Sequence Changes in a Nanobody Against a DUF1797 Family Protein

The target is a DUF1797 family protein from Bacillaceae, and the binder is a nanobody; residues are numbered sequentially along each chain.

Target sequence: MDLEELKKYLEIGHDIEFKFNNEKYSITPTGTGFCLTKFYNLDHQEYEHFDEFINKVTLNKYKLKDILDQINEIFIY

Starting nanobody sequence: QVQLQESGGGLVQAGGSLRLSCAASGNISSISIMGWYRQAPGKEREFVAAILRSGSAFYADSVKGRFTISRDNAKNTVYLQMNSLKPEDTAVYYCASPNFEYWGQGTQVTVSS

Structure prediction before any mutation:
Amino acid sequence: MDLEELKKYLEIGHDIEFKFNNEKYSITPTGTGFCLTKFYNLDHQEYEHFDEFINKVTLNKYKLKDILDQINEIFIY
Amino acid sequence: QVQLQESGGGLVQAGGSLRLSCAASGNISSISIMGWYRQAPGKEREFVAAILRSGSAFYADSVKGRFTISRDNAKNTVYLQMNSLKPEDTAVYYCASPNFEYWGQGTQVTVSS
């Protein structure tokens, strides 16, 4: 997954599910922004704009934009 | 401060349906996401479904197409509609807020074959 693919799916309104470091996550576009949720405990991060979202959202201590090539088991809904 | 109480569990035959309710004593409209989890005896707690304040929802693979989560902020209640139930769905079901800051005592669901 690269950044352009991610942006395209989310702007169309798709939900994305994936794994990183054996943990499952969802990215969900909303009417007010984009959010990342960790399935295990509902840890939840939301940002209003895509650029803010991609630059600030973290999985554990990693920024999403830095680990896009390391996510796996990707499902687009 | 929010207190959560689950209800609606029971005994049902495989293929049947149940609707779970999660009643909150406080206002949940500001809580960004609510979820359902379940735990069978001797197993770890697992994610079932979650719903955002916006109404968007997502599900564990094992329940997709069979379960529907919904949220009524005016009634301070979260629901889980469970259709096409399987014996593997047998567990205590809990509703929870992020990081389990608030969660209930659970409601037992038993699906007989």
């Amino acid at each position: 997954m690269d950044l352009e693919e991610l942006k395209k799916y989310l702007e169309i309104g798709h939900d994305i599910e994936f794994k990183f470091n054996n943990e499952k996550y969802s990215i969900t576009p909303t009417g007010t922004g984009f959010c990342l949720t960790k399935f295990y405990n509902l840890d939840h991060q939301e940002y209003e704009h895509f650029d803010e979202f991609i630059n600030k959202v973290t999985l554990n201590k990693y920024k999403l934009k830095d680990i896009l090539d390391q996510i796996n088991e990707i499902f687009i809904y | 401060q929010v207190q959560l109480q689950e209800s609606g569990g029971g005994l049902v035959q495989a293929g049947g349906s149940l609707r779970l309710s999660c009643a909150a004593s406080g206002n949940i409209s500001s809580i960004s996401i609510m979820g359902w989890y379940r735990q069978a005896p001797g197993k770890e707690r697992e994610f079932v479904a979650a719903i955002l304040r916006s109404g968007s929802a997502f599900y564990a693979d094992s329940v997709k197409g069979r379960f529907t989560i919904s949220r009524d902020n005016a009634k301070n209640t979260v629901y889980l509609q469970m259709n096409s139930l399987k014996p593997e769905d047998t567990a205590v079901y809990y509703c929870a807020s992020p990081n389990f800051e608030y969660w209930g005592q659970g409601t037992q669901v038993t699906v007989s074959s």

Nothing here was measured in a laboratory: the structures and the effects of each change alike are computed by a structure prediction model.

Trial 1 tested S32P/F100G, one change in CDR1 and one in CDR3 of the nanobody. The pair was computed to be strongly unfavorable, and the parent sequence was kept. In the parent sequence, S32 lay against target H44 and F100 against target N41. The variant gave no reliable arrangement of the complex, so its contacts cannot be compared. Proline is rigid and may have disturbed the CDR1 loop, but the pair does not show which change mattered.

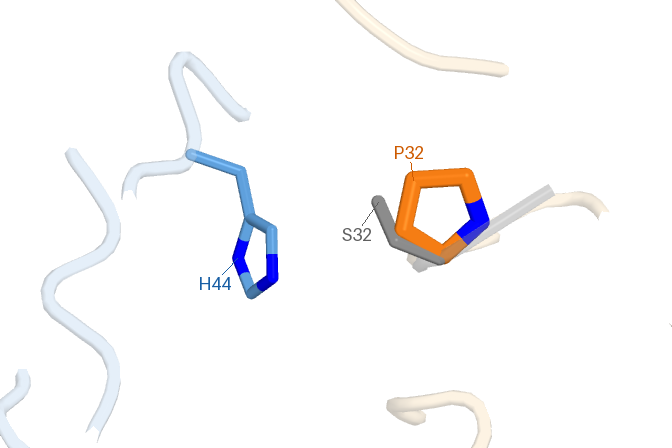
S32P laid onto the pose of the earlier design, with the old side chain in gray, the new one in orange and target residue H44 in blue. The close-ups each come from a single predicted structure, whose polar contacts are dashed; the discussion ignores those that don't recur across predictions.

Trial 2 tested G35A/Y59H, at the end of CDR1 and in CDR2. This variant was a poorer predicted binder, so the parent sequence stayed in place. A35 gained a fuller contact with target L42, which G35 had only grazed. H59, however, lost the slight contacts that Y59 had made with E17 and F39. Elsewhere, F47 and P98 moved off L42, and F58 moved off T37. The added methyl group may have shifted its neighbors, though the two changes were not separated.

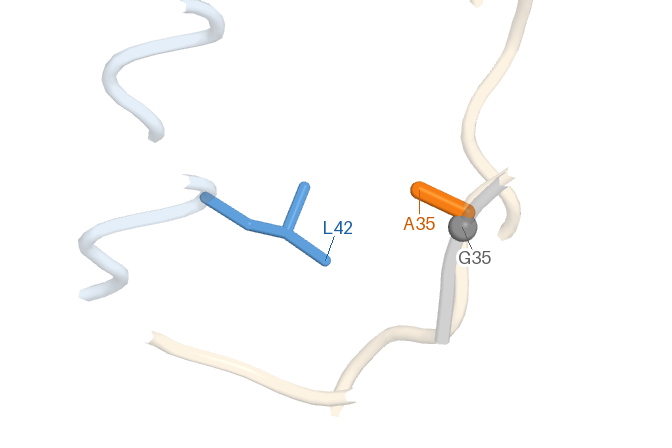
G35A beside target residue L42.

Trial 3 tested N99G/F100G, two adjacent positions in CDR3. The result was computed to be strongly unfavorable, and the parent sequence was unchanged. N99 had formed hydrogen bonds with target N41, one of them between the two backbones, while F100 had rested on the same residue. No dependable pose was obtained for the variant. Glycine has no side chain with which to hydrogen bond, a likely cost at position 99, but the share of each change is unknown.

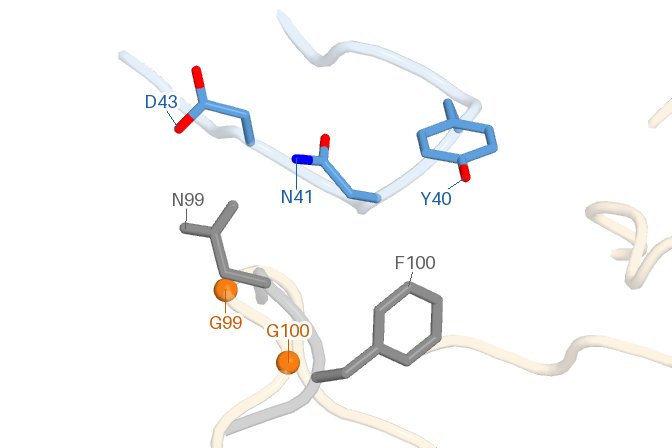
N99G/F100G laid onto the pose of the earlier design, near target residues Y40, N41 and D43.

Trial 4 tested S32K/S54E, in CDR1 and CDR2. The pair was computed to be favorable, and both changes were carried into the parent sequence. S32 had lain against target H44; K32 instead formed a salt bridge with target E46, as suits a positive side chain near a negative one. E54 touched T28 and T30 only lightly, where S54 had grazed T30 alone. The unchanged A50 also came to rest on L42. The new salt bridge probably helped, but the two changes were not tested apart.

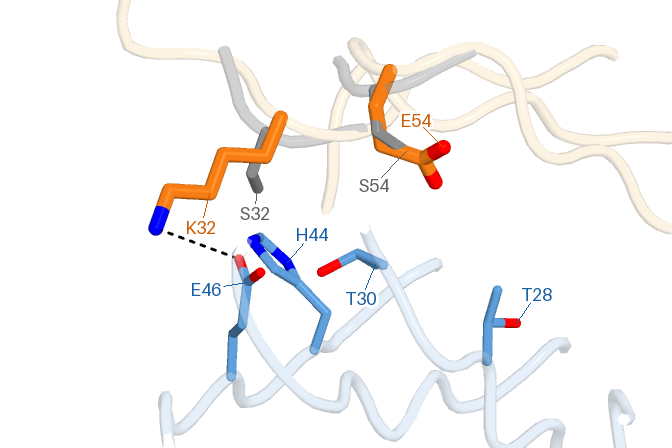
S32K/S54E with target residues T28, T30, H44 and E46.

Trial 5 tested I33F/A96G, in CDR1 and CDR3. It was a much poorer predicted binder, and the parent sequence was retained. I33 had sat against target T37, L42 and H44, and A96 had made a marginal contact with L42. The variant's pose could not be trusted, so what replaced these contacts is unknown. Phenylalanine is larger than isoleucine and may not have fitted, though this pair alone cannot assign the loss.

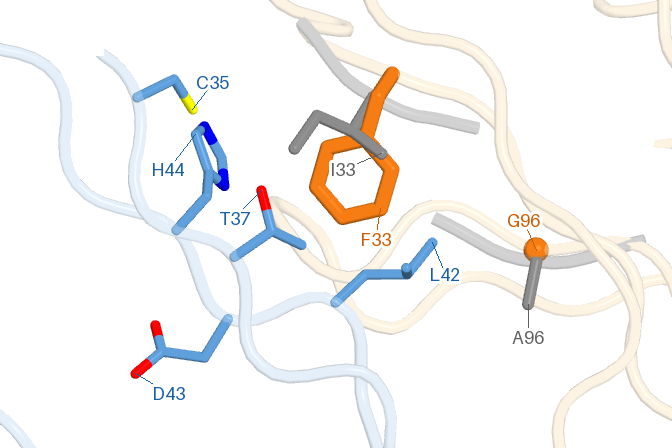
I33F/A96G laid onto the pose of the earlier design, near target residues C35, T37, L42, D43 and H44.

Trial 6 tested F58Q, a single change in CDR2. It was computed to be strongly unfavorable, leaving the parent sequence as it was. F58 had covered target S26, T37 and F39. No reliable pose was found with Q58. Glutamine is polar, so it probably could not replace the hydrophobic contact that phenylalanine had made, notably with F39.

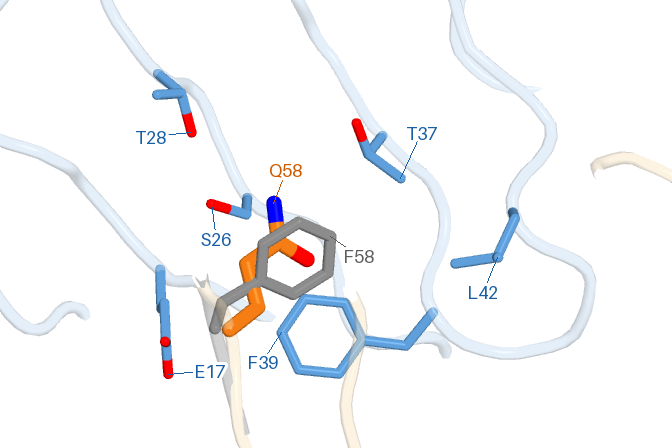
F58Q laid onto the pose of the earlier design, near target residues E17, S26, T28, T37, F39 and L42.

Trial 7 tested Y59I, also in CDR2. The variant was a poorer predicted binder, and the parent sequence was kept. Y59 had made only a slight contact with target F39, and I59 made no lasting contact with the target. Losing the aromatic ring may have mattered, but so small a contact does not fully explain the result.

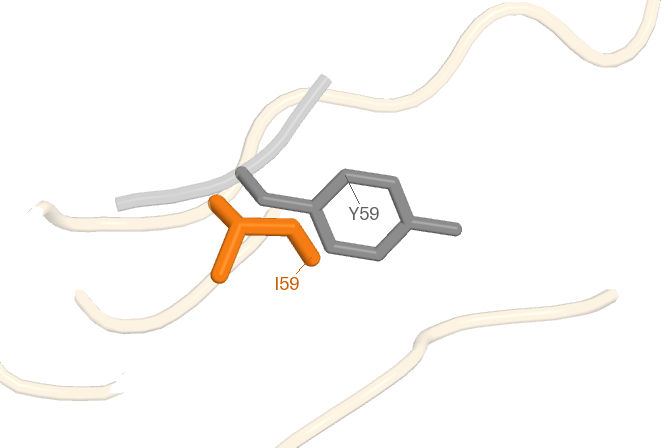
Y59I, with no target residue close enough to be drawn.

Trial 8 tested I33F in CDR1, this time without a second change. It was computed to be strongly unfavorable, so I33 remained in the parent sequence. The contacts at stake were again those with target T37, L42 and H44, and again no trustworthy pose emerged. The larger ring probably suits this site poorly. I33F was therefore enough for a large predicted loss without A96G, whose own effect stayed unknown.

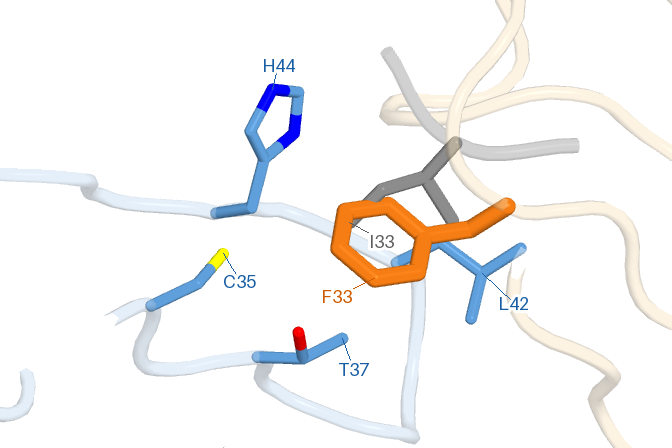
I33F with target residues C35, T37, L42 and H44.

Trial 9 tested A50D/F58T, both in CDR2. The pair was a much poorer predicted binder, and neither change was adopted. A50 had rested on target L42, and F58 on S26, T37 and F39. The variant's arrangement was too uncertain to read. Both replacements are more polar than the originals and probably weakened hydrophobic contact, though the trial does not divide the loss between them.

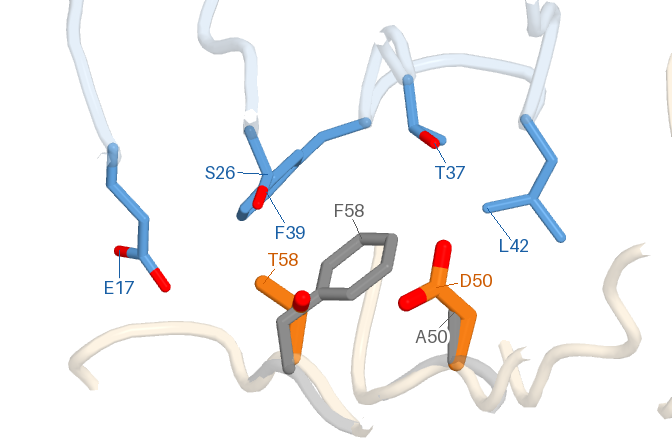
F58T/A50D laid onto the pose of the earlier design, near target residues E17, S26, T37, F39 and L42.

Trial 10 tested F58N/F100G, in CDR2 and CDR3. It was computed to be strongly unfavorable, and the parent sequence did not change. F58 had lain over target S26, T37 and F39, and F100 against N41; the variant settled into no dependable pose. Asparagine is smaller and more polar than phenylalanine, which probably suited the site by F39 poorly, as with F58Q. The contribution of F100G could not be separated.

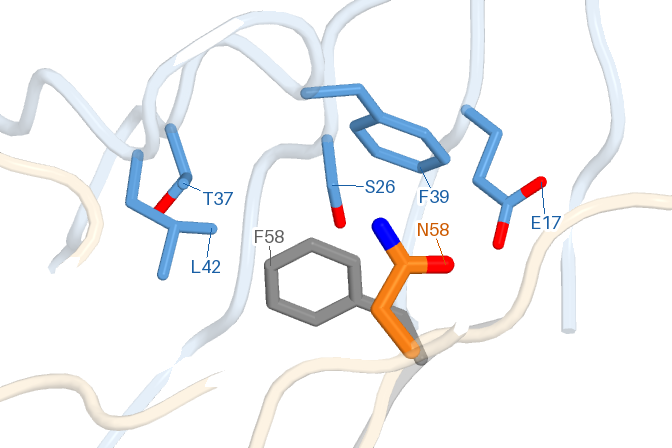
F58N laid onto the pose of the earlier design, near target residues E17, S26, T37, F39 and L42.

Trial 11 tested A50T/P98T, in CDR2 and CDR3. This was a much poorer predicted binder, and the parent sequence was retained. Both original residues had touched target L42, with P98 also against H44. What the two threonines did is unclear, since the pose was unreliable. Each placed a polar hydroxyl group where the contact had been largely hydrophobic, a plausible cost that cannot be assigned to one position.

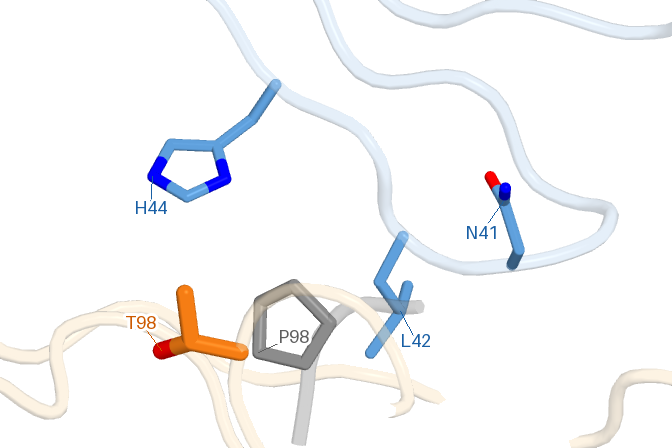
P98T laid onto the pose of the earlier design, near target residues N41, L42 and H44.

Trial 12 tested N99S/F100H in CDR3. The pair was computed to be strongly unfavorable, so the parent sequence stood. N99 had held target N41 through hydrogen bonds, and F100 had rested on N41. The new contacts could not be read with confidence. Serine is shorter than asparagine and may not have reached N41 in the same way, but F100H changed alongside it.

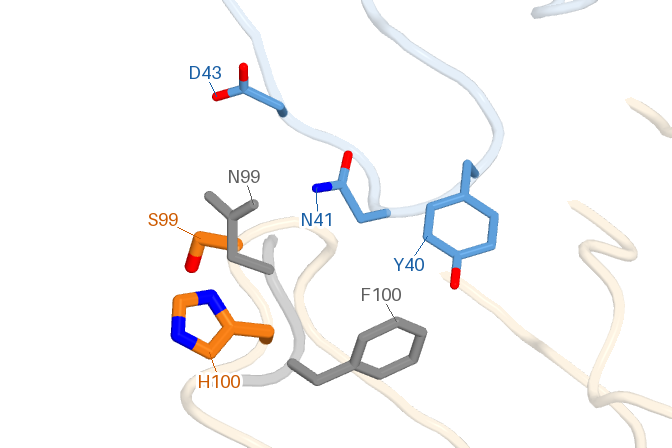
N99S/F100H laid onto the pose of the earlier design, near target residues Y40, N41 and D43.

Trial 13 tested F58N/F100L, in CDR2 and CDR3. It was a much poorer predicted binder and was not carried forward. The parent contacts were those of F58 with target S26, T37 and F39, and of F100 with N41. Once more the variant lacked a credible pose. The polar asparagine at position 58 is a likely problem, while the effect of leucine at position 100 remained unresolved.

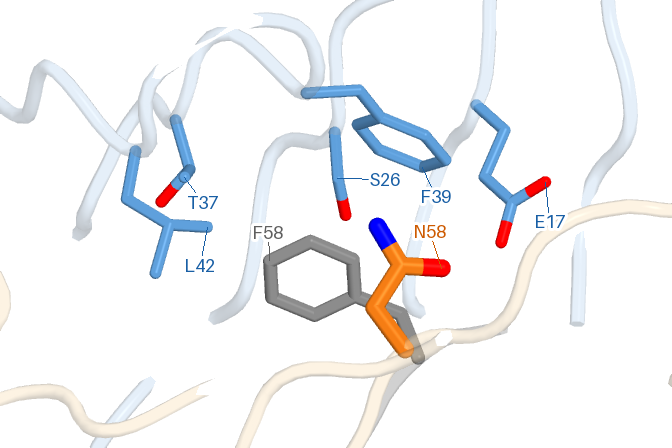
F58N laid onto the pose of the earlier design, near target residues E17, S26, T37, F39 and L42.

Trial 14 tested P98W/F100L in CDR3. The result was computed to be strongly unfavorable, and the parent sequence was kept. P98 had sat against target L42 and H44, and F100 against N41, but no firm placement was found for their replacements. Tryptophan is far bulkier than proline and may not have fitted beside L42 and H44. The pair leaves the role of each change open.

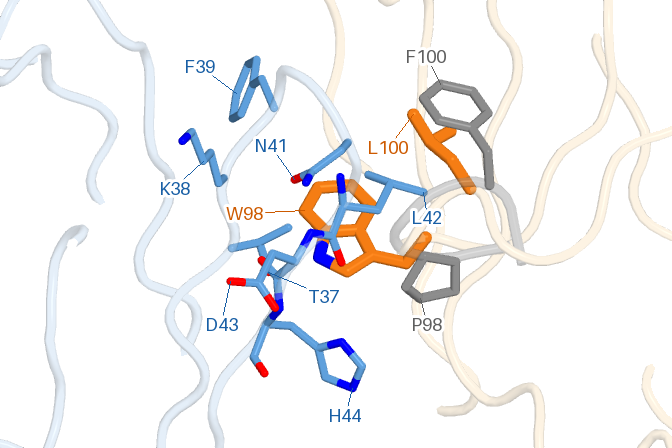
P98W/F100L laid onto the pose of the earlier design, near target residues T37, K38, F39, N41, L42, D43 and H44.

Trial 15 tested I33T/P98E, in CDR1 and CDR3. It was a much poorer predicted binder, and both original residues stayed. T33 kept its contact with target L42 and gained a hydrogen bond to H44, but lost T37. E98 still lay against L42 and H44. The salt bridge between K32 and target E46 disappeared. Replacing two hydrophobic residues with polar ones probably weakened the site, although the contacts that survived make the size of the loss hard to explain.

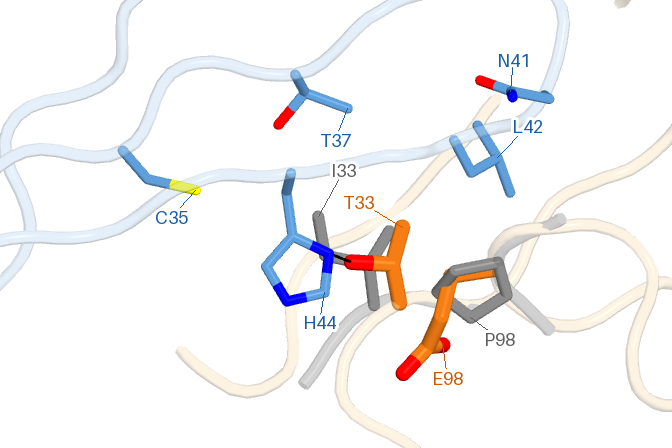
P98E/I33T with target residues C35, T37, N41, L42 and H44.

Trial 16 tested M34F/P98N, again in CDR1 and CDR3. The pair was computed to be strongly unfavorable, leaving the parent sequence unaltered. Position 34 made the same faint contact with target L42 before and after. N98 only brushed L42 and H44, where P98 had rested firmly. A50 also came away from L42, and K32 lost its salt bridge with E46. The polar asparagine probably gave a weaker hydrophobic contact, but M34F cannot be excluded as a cause.

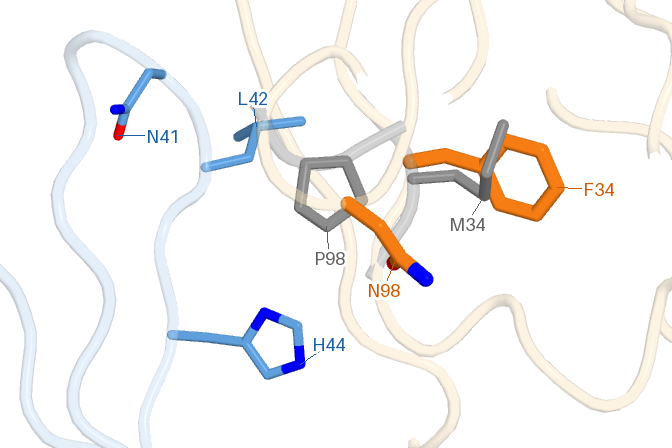
P98N/M34F with target residues N41, L42 and H44.

Trial 17 tested F58L, a single change in CDR2. It was a better predicted binder, and L58 entered the parent sequence beside K32 and E54. Leucine lay against the same target residues as phenylalanine had: S26, T37 and F39. It is smaller but still hydrophobic, which probably let it keep this contact. Why it should surpass phenylalanine is not evident from the contacts.

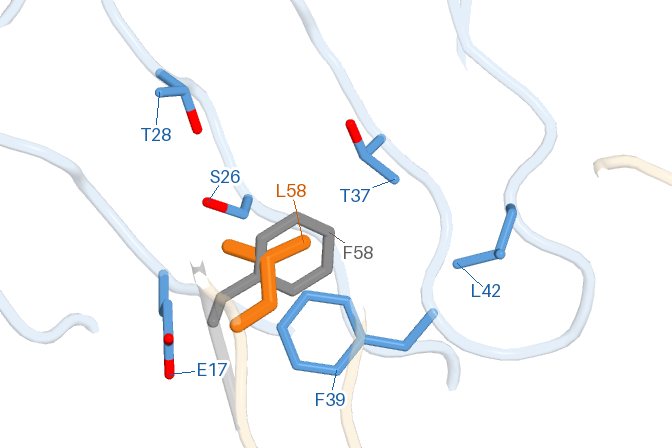
F58L with target residues E17, S26, T28, T37, F39 and L42.

Trial 18 tested L52F/F100G, in CDR2 and CDR3. The pair was computed to be favorable, and both changes were adopted. L52 had touched target T28; F52 reached T28, T30 and C35, probably because its ring is larger. G100 no longer held a steady contact with N41. N99 gained a contact with D43, while I33 lost T37. The two changes were not separated, but the loss of F100 was evidently tolerated alongside F52.

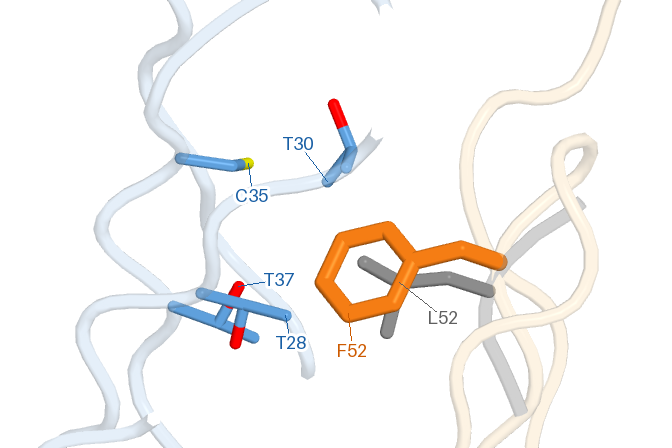
L52F with target residues T28, T30, C35 and T37.

The overall best design was therefore the one from trial 18, carrying S32K/L52F/S54E/F58L/F100G, and it was a much better predicted binder than the starting sequence.

Final nanobody sequence: QVQLQESGGGLVQAGGSLRLSCAASGNISSIKIMGWYRQAPGKEREFVAAIFREGSALYADSVKGRFTISRDNAKNTVYLQMNSLKPEDTAVYYCASPNGEYWGQGTQVTVSS

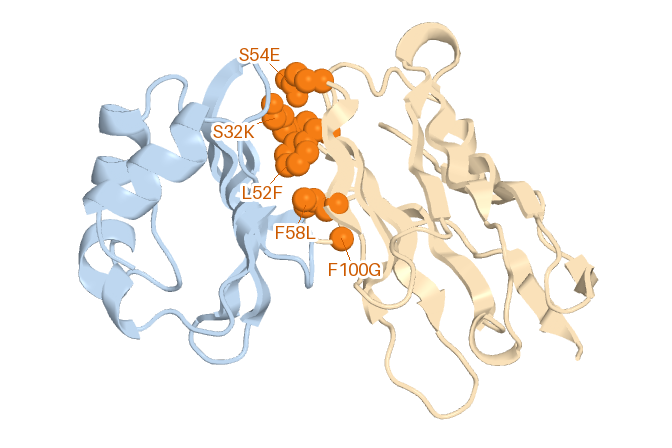
The whole final complex, with the target in pale blue, the binder in pale orange and the side chains that differ from the start as orange spheres.

Taken together, the predictions favor a binder that covers the target's L42 and H44 with compact hydrophobic residues. I33 and P98 did this in the final design. Phenylalanine at position 33 was strongly unfavorable by itself, and every replacement of P98 failed in a pair. A50 also appears to need a small, nonpolar side chain, though it too was changed only in pairs.

Beside target S26, T37 and F39, position 58 favors a hydrophobic side chain: leucine was better than phenylalanine, glutamine was much poorer, and asparagine and threonine did poorly in pairs. Nearby, Y59 is best kept. At position 52, an aromatic ring over T28, T30 and C35 looks useful, with the caution that it arrived together with F100G.

The polar edges call for matched partners. A positive residue at position 32 suits target E46, although its benefit was never separated from that of E54, which itself lies close to the like-charged E46. N99 is best retained for its hydrogen bonds to N41 and D43. The framework residues D61 and K64 form salt bridges with target K24 and E17, and Y37 hydrogen bonds to the backbone of F39 and Y40; none of these three was varied, so keeping them is simply the cautious choice. The predictions advise against polar groups at the hydrophobic contacts, and against added bulk at position 33 and probably at 98.